Shaping a nanobody against a phosphopantetheine-binding protein

A serine at the start of a helix, between a histidine and a leucine, marked the site studied here. The target was a phosphopantetheine-binding protein from Actinomycetes, possibly a single domain of it, and the binder was a nanobody.

Target: MDGLPLTSSGKLDRNALPAPEQSTTATGRGPRDHTEEVLCRLFAELLGVDEVGIDVDFFEHGGHSLLATRLIGRIRKELKVDVKVTMVFRSPTVAQLAAQIEKLSTSSRPQLRPMNV

Starting nanobody: QVQLQESGGGLVQAGGSLRLSCAASEHIDNLLGVGWFRQAPGKEREFVAAINLIRDSTYYADSVKGRFTISRDNAKRTQYLQMSSLKPEDTAVYYCAAVTEDSEAGYDEYADYWGQGTQVTVSS

In silico complex, binder last:
């Protein structure tokens, strides 16, 4: 697989553009609960933009795999849940990630302990 | 125990090129991403480039876009940073890094595994 240039049909590799970082506007869906509010703020901080909506994909808007580790550390600290880095890779939007976090809270798993303040 | 080892650093004149390599001493299970950071004297460590191995995409800091290219040879467990059009401000110790699915890191760190660093010095 060679590096992917623009095709003649105008198909652009948007990840290769210095691009539209994103949306300083919500994508039409704002956060619906506390978990999503925290995640939107964290996404915005780490991606370097003013705001993100809950359907914004972390990796398509400037997030890289190593930045995902920092995101998870902040999630663990602020939401007091023991999430794994791979969860961001598999559920890269705020909405998806919040849903996975809720499943962890309601499934049978080891008791989470609050991190030190 | 997995160790990352950088090589290929050195002294190069401005406008020159250098290729850094980073090899893992053994296989790393469930690897999600690899990358490079750098730290100049008196400055904080900063991001340079990364590969998301799940989405097969690459990322670069604005300061190096168009000049640096990250790649990886999975069979050799080695990632590379091809640096071109080097400038004196690229002078730093360069660290490779890796993150896995089973990571418990992430509080204050970007990665589970780090190399010891290799010096790159760009002179005019």
């Amino acid at each position: 697989m060679d590096g992917l240039p623009l095709t003649s049909s105008g198909k652009l590799d948007r990840n290769a553009l210095p691009a539209p970082e994103q949306s300083t506007t919500a994508t039409g869906r704002g956060p619906r609960d506390h978990t999503e509010e925290v995640l939107c703020r964290l996404f915005a901080e780490l991606l370097g933009v003013d705001e993100v909506g809950i359907d914004v994909d972390f990796f398509e808007h400037g997030g890289h795999s190593l930045l995902a580790t920092r995101l998870i550390g902040r999630i663990r600290k602020e939401l007091k849940v023991d999430v794994k880095v791979t969860m961001v890779f598999r559920s890269p939007t705020v909405a998806q990630l919040a849903a996975q976090i809720e499943k962890l809270s309601t499934s049978s798993r080891p008791q989470l302990r609050p991190m030190n303040v | 125990q997995v160790q990352l080892q950088e090589s290929g650093g050195g002294l190069v004149q401005a406008g020159g090129s250098l290729r850094l390599s980073c090899a893992a001493s053994e296989h790393i299970d469930n690897l999600l991403g690899v990358g490079w950071f750098r730290q100049a004297p008196g400055k904080e460590r900063e991001f340079v480039a990364a590969i998301n191995l799940i989405r097969d995409s690459t990322y670069y800091a604005d300061s190096v876009k168009g000049r640096f290219t990250i790649s990886r040879d999975n069979a050799k467990r080695t990632q590379y940073l091809q640096m071109s059009s080097l400038k004196p401000e690229d002078t730093a110790v360069y660290y490779c890094a890796a993150v896995t699915e089973d990571s418990e890191a992430g509080y204050d760190e970007y990665a589970d595994y780090w190399g010891q660093g290799t010096q790159v010095t760009v002179s005019s």

All structures and binding outcomes came from computation rather than experiment. Numbering ran sequentially along each chain, not by an antibody scheme. Mutated residues were always the nanobody's, and the partners they touched were the target's. The best design so far served as the parent for each mutant and as its comparison.

The first mutant carried T100G, in CDR3, where the starting design had no reliable pose to show contacts. The mutation appeared beneficial to predicted binding and was kept. G100 made no lasting contact, so any help was probably indirect, perhaps through loop flexibility.

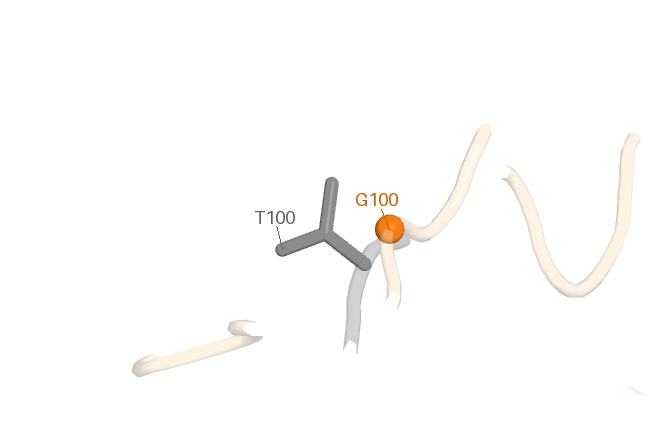
T100G, with no target residue near enough to draw; close-ups show old side chains in gray, new ones in orange and target residues in blue. In every panel, a dashed line is a polar contact in that particular model; some don't hold up in repeat predictions, and the text doesn't count them.

L53W and Y59T in CDR2 came with Y107P in CDR3. L53 had no consistent partner, Y59 lay against H64, and Y107 grazed R70, G73 and R74. For this mutant, predicted binding grew stronger, and it became the parent. W53 still lacked a partner and T59 kept H64, while P107 packed on G73 and R74 and formed a backbone hydrogen bond to R70. Proline may have stiffened the loop, though no mutation was tested alone.

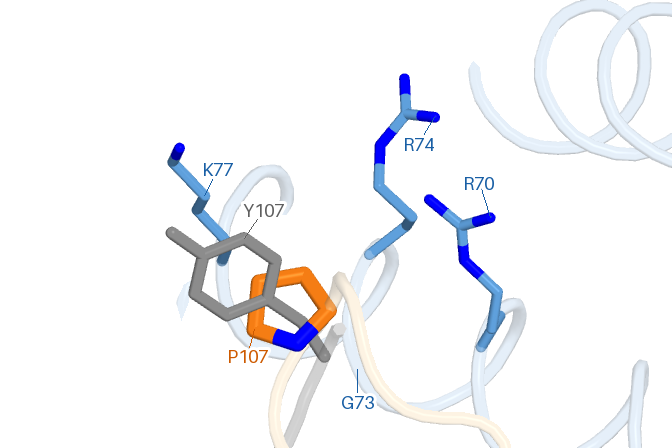
Y107P beside target R70, G73, R74 and K77.

G33A in CDR1 was paired with N52D in CDR2. G33 had brushed S65 and L66, and N52 had rested on F89. The computed effect was an improvement, and both were carried forward. A33 stayed in light contact, while D52 kept F89 and hydrogen-bonded to S65, replacing a backbone bond from binder I51. Binder A50 also gained L66, and R55 gained F89. A carboxylate suits a serine hydroxyl, but the credit belonged to the pair.

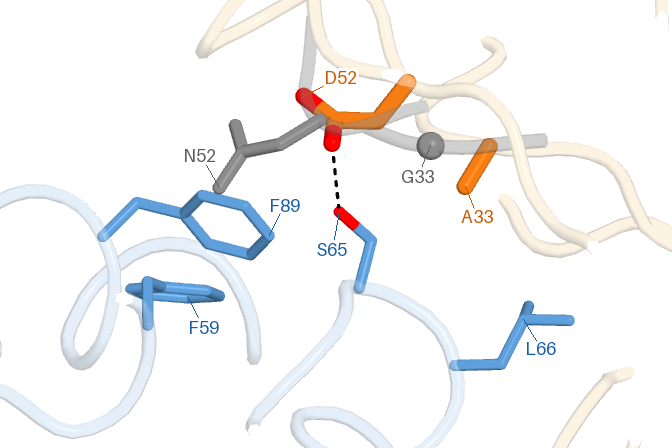
N52D and G33A near target F59, S65, L66 and F89.

R55W replaced the CDR2 arginine lying against target F59 and F89. As a result, predicted affinity decreased sharply, and the parent stood. No dependable pose emerged; a rigid indole may have fitted poorly where the slender arginine had lain.

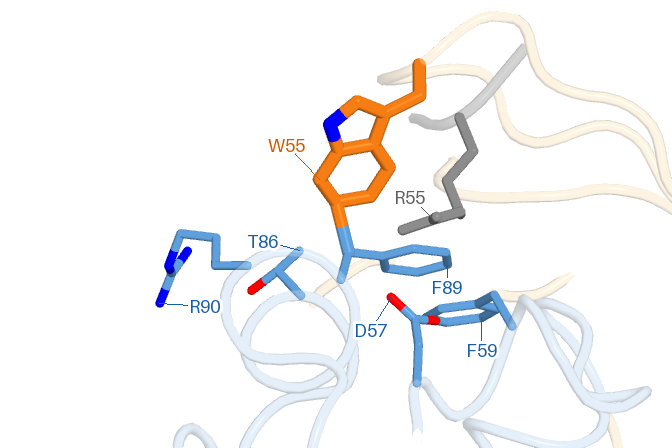
R55W among target D57, F59, T86, F89 and R90.

L32A, R55M and E109A altered all three CDRs. L32 had packed on V85 and F89, R55 on F59 and F89, and E109 had skimmed T69 and R70. The mutant was predicted to bind much worse and was dropped. A32 made only glancing contacts, M55 lost F59, and binder D52 let go of S65. These losses plausibly outweighed gains that included a backbone bond between A109 and R70.

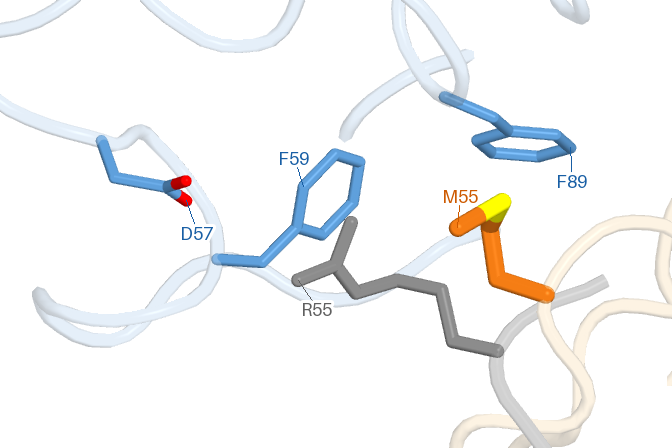
R55M near target D57, F59 and F89.

A33N enlarged the alanine lightly touching S65 and L66. It appeared strongly detrimental to modelled binding and was discarded. N33 pressed on S65, while the hydrogen bonds from binder D52 to S65 and binder A105 to R76 vanished, suggesting crowding.

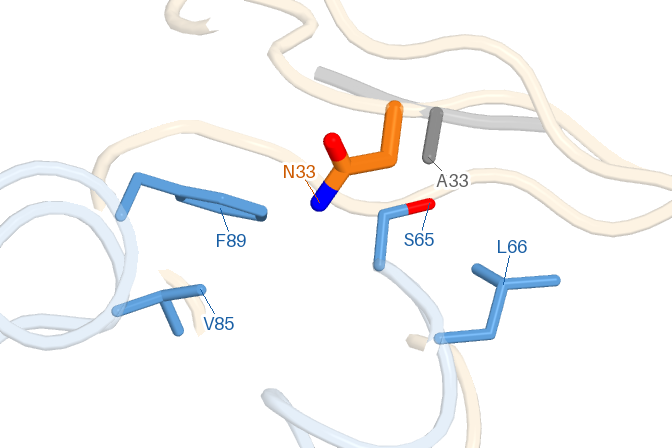
A33N beside target S65, L66, V85 and F89.

S103K changed a CDR3 serine whose backbone bonded to R76. Predicted binding strength shrank greatly, so serine stayed. K103 retained that bond and packed on T69 and V85, but binder A105 lost its own bond to R76. The long, positive side chain may have displaced the loop from this arginine-rich surface.

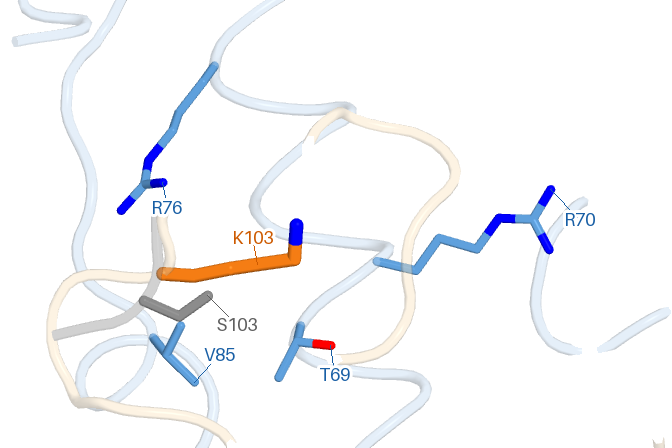
S103K near target T69, R70, R76 and V85.

S103A and E109P altered that same serine and the glutamate grazing T69 and R70. The predicted effect was a large reduction, and neither was kept. With no trustworthy pose, the cause remained open, though losing a hydroxyl or constraining the backbone could have upset the loop.

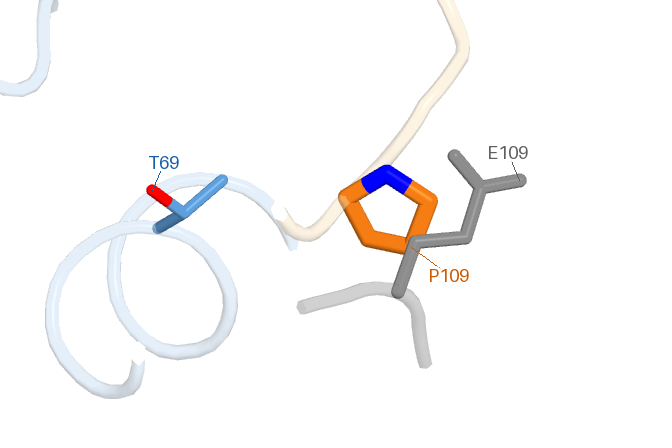
E109P beside target T69.

R55Y put a phenol in place of the arginine contacting F59 and F89. Computed affinity decreased steeply, and R55 was retained. Tyrosine, like methionine, reached F89 but missed F59. Arginine's reach and charge were apparently hard to replace.

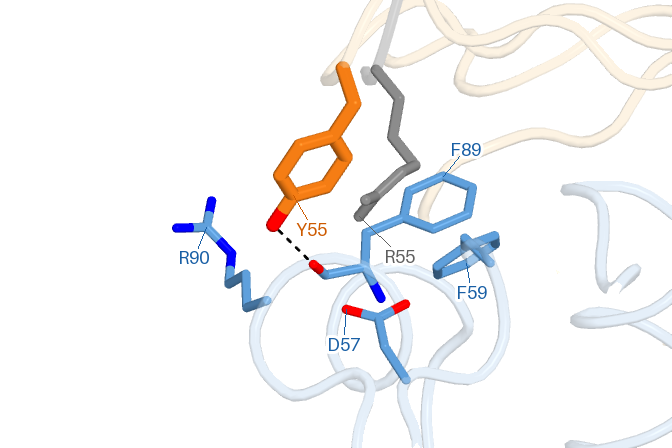
R55Y among target D57, F59, F89 and R90.

L32V came with P107V and Y110N. L32 had contacted V85 and F89, while P107 now lay on R74 and K77, with a backbone bond to R74. Y110, in CDR3, had covered L66, L67 and R70 and hydrogen-bonded to R70. The mutant was expected to bind far worse and was set aside. It had no convincing pose; asparagine probably could not replace tyrosine's broad surface, but three anchors had changed together.

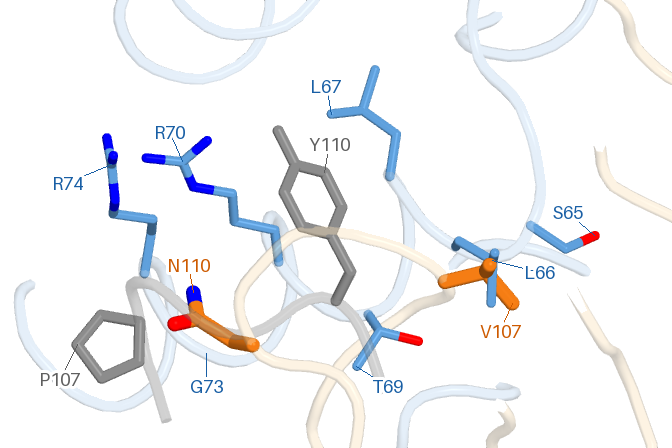
Y110N and P107V laid onto the parent's pose, near target L66, L67, R70 and R74.

L32D, P107N and Y110N made those three positions polar, including the leucine against V85 and F89. The combination appeared highly detrimental to predicted binding and was rejected. No pose was reliable, although burying a carboxylate against nonpolar residues is generally costly.

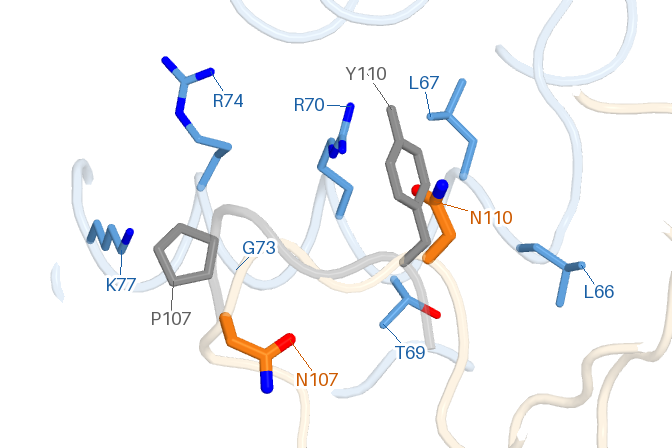
Y110N and P107N near target L66, L67, R70 and R74.

L32K and P107I changed the residues on V85 and F89 and on R74 and K77, leaving Y110 intact. Modelled binding weakened severely, without a credible pose, and the parent remained. Tyrosine alone was evidently not enough to offset a charge at 32, the loss of proline, or both.

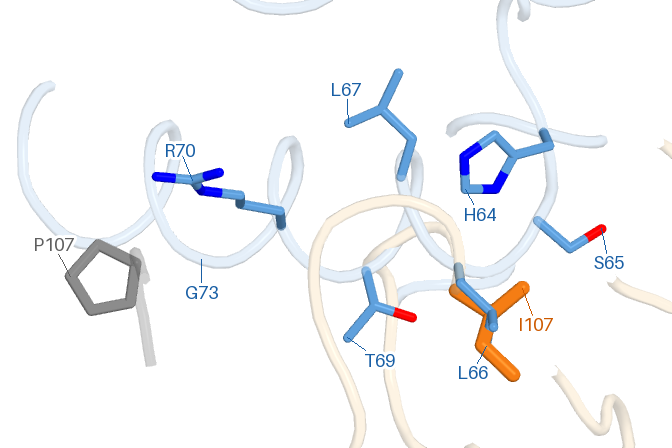
P107I laid onto the parent's pose, with target L66, L67, T69, R70 and G73.

L32F was combined with I54D in CDR2 and E101L in CDR3. L32 had touched V85 and F89, I54 had touched T86 and F89, and E101 had touched T86. The computed effect was a major reduction, so none was adopted. No pose could be trusted, leaving an oversized ring at 32 as just one possible cause.

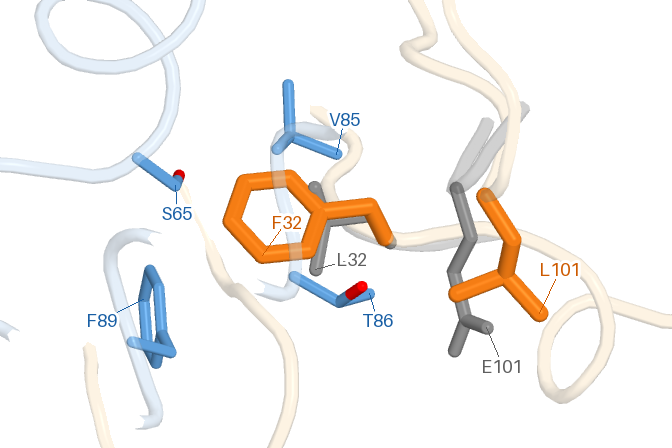
L32F and E101L near target S65, V85, T86 and F89.

L32I, T59Y and E101S changed the leucine on V85 and F89, the threonine on H64 and the glutamate on T86. Predicted affinity increased, giving a new parent. I32 added T86, the restored Y59 spread over target F59, H64 and S65, and S101 only brushed K84, V85 and T86. Broader packing was a plausible reason, though the contributions could not be separated.

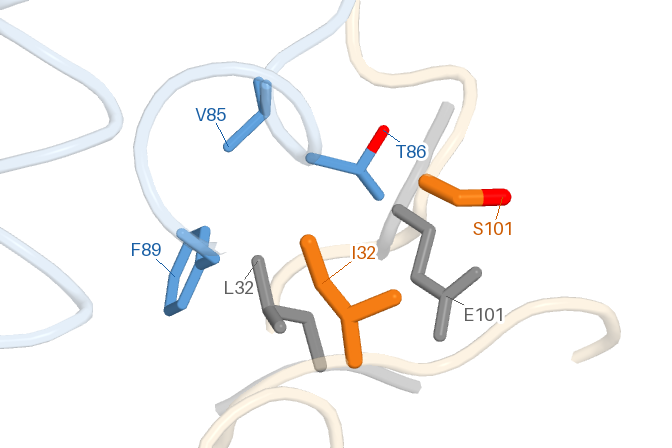
L32I and E101S beside target V85, T86 and F89.

D52L replaced the aspartate that bonded to S65 and packed on S65 and F89. The mutant was predicted to bind much worse and was not kept. It lacked a dependable pose, consistent with leucine's inability to accept the hydrogen bond.

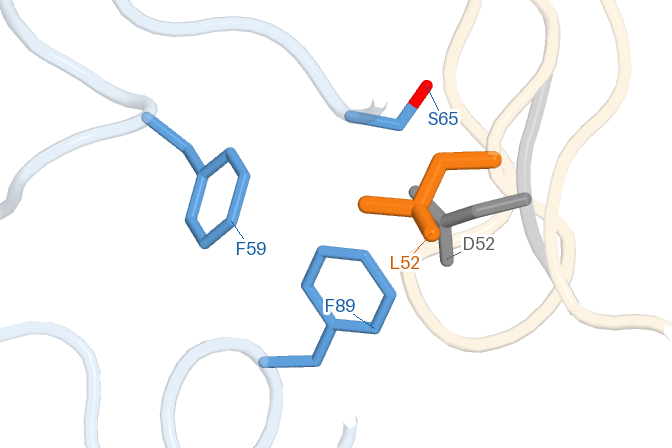
D52L near target F59, S65 and F89.

I54E put a charge in place of the isoleucine resting on F89. It appeared inconsequential for predicted binding, so isoleucine stayed. E54 kept F89 and formed a salt bridge with R90, whose benefit may have been cancelled by the cost of shedding water.

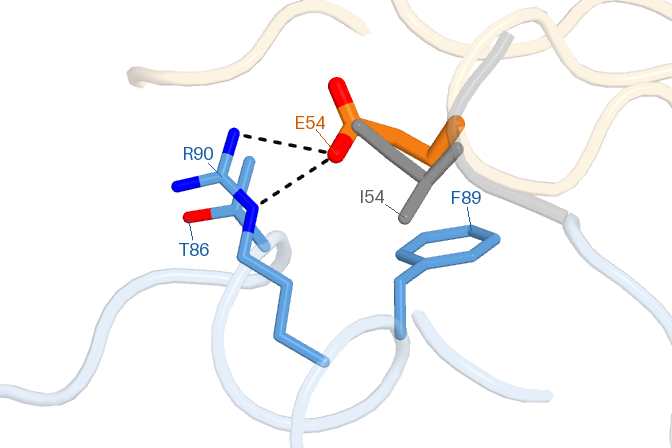
I54E beside target T86, F89 and R90.

I54M, Y59L and S101G altered the contact with F89, the tyrosine over target F59, H64 and S65, and the light touch on K84, V85 and T86. Computed binding weakened markedly, and the parent stood. M54 kept F89, but L59 retained only H64, and G101 merely grazed K84. Binder D52 gained a bond to the S65 backbone, yet I32 lost T86, A50 lost L66, and P107 lost a backbone bond to R70, suggesting widespread loosening.

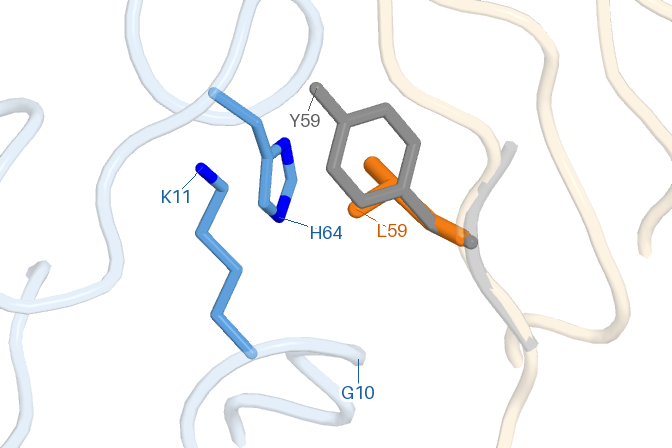
Y59L, with the parent laid onto the mutant's pose, near target G10, K11 and H64.

G35T in CDR1 came with R55M and, in CDR3, A105Q. G35 had skimmed L66, R55 had packed on F59 and F89 and bonded to the F89 backbone, and the A105 backbone had bonded to R76. The predicted effect was a large reduction, and the mutant was dropped. No reliable pose explained it, though every replacement of R55 had accompanied a steep fall.

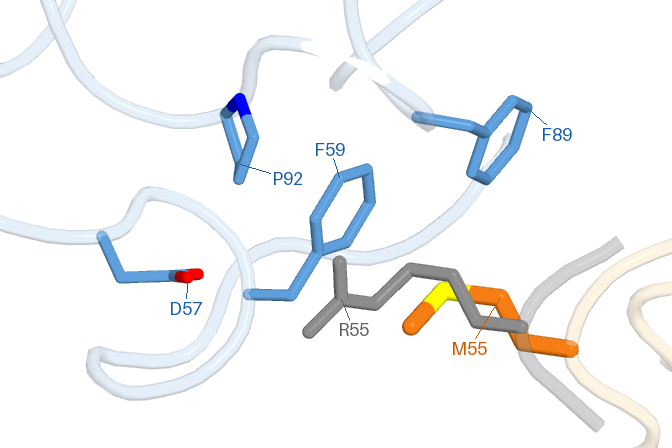
R55M near target D57, F59, F89 and P92.

The best design was therefore the parent formed by L32I, T59Y and E101S. It was predicted to bind far better than the start, with moderate confidence in its interface, and carried L32I, G33A, N52D, L53W, T100G, E101S and Y107P.

Final nanobody: QVQLQESGGGLVQAGGSLRLSCAASEHIDNLIAVGWFRQAPGKEREFVAAIDWIRDSTYYADSVKGRFTISRDNAKRTQYLQMSSLKPEDTAVYYCAAVGSDSEAGPDEYADYWGQGTQVTVSS

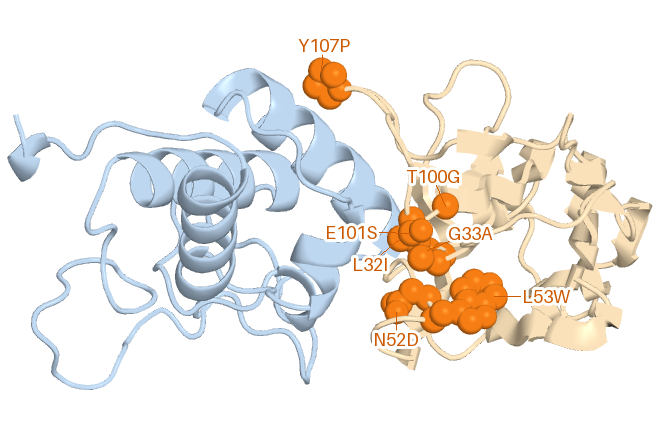
The final complex, with the target pale blue, the nanobody pale orange and side chains differing from the start as orange spheres.

The predictions favored surrounding target F89 with a medium aliphatic residue at binder 32, arginine at 55, and isoleucine or glutamate at 54. Around target H64, S65 and L66, they favored aspartate at 52, a small residue at 33 and probably tyrosine at 59, supported by framework F37 and F47. Along the target helix bearing R70 and R76, the preferred CDR3 offered backbone hydrogen bonds from S103, A105, P107 and E109, a salt bridge from D108 to R70, and the ring of Y110 over L66 and L67. The clearest things to avoid were aromatics at 55, leucine at 52, asparagine at 33 and lysine at 103. Charge at 32 and replacement of P107 or Y110 also fared poorly in the models, though only in combinations.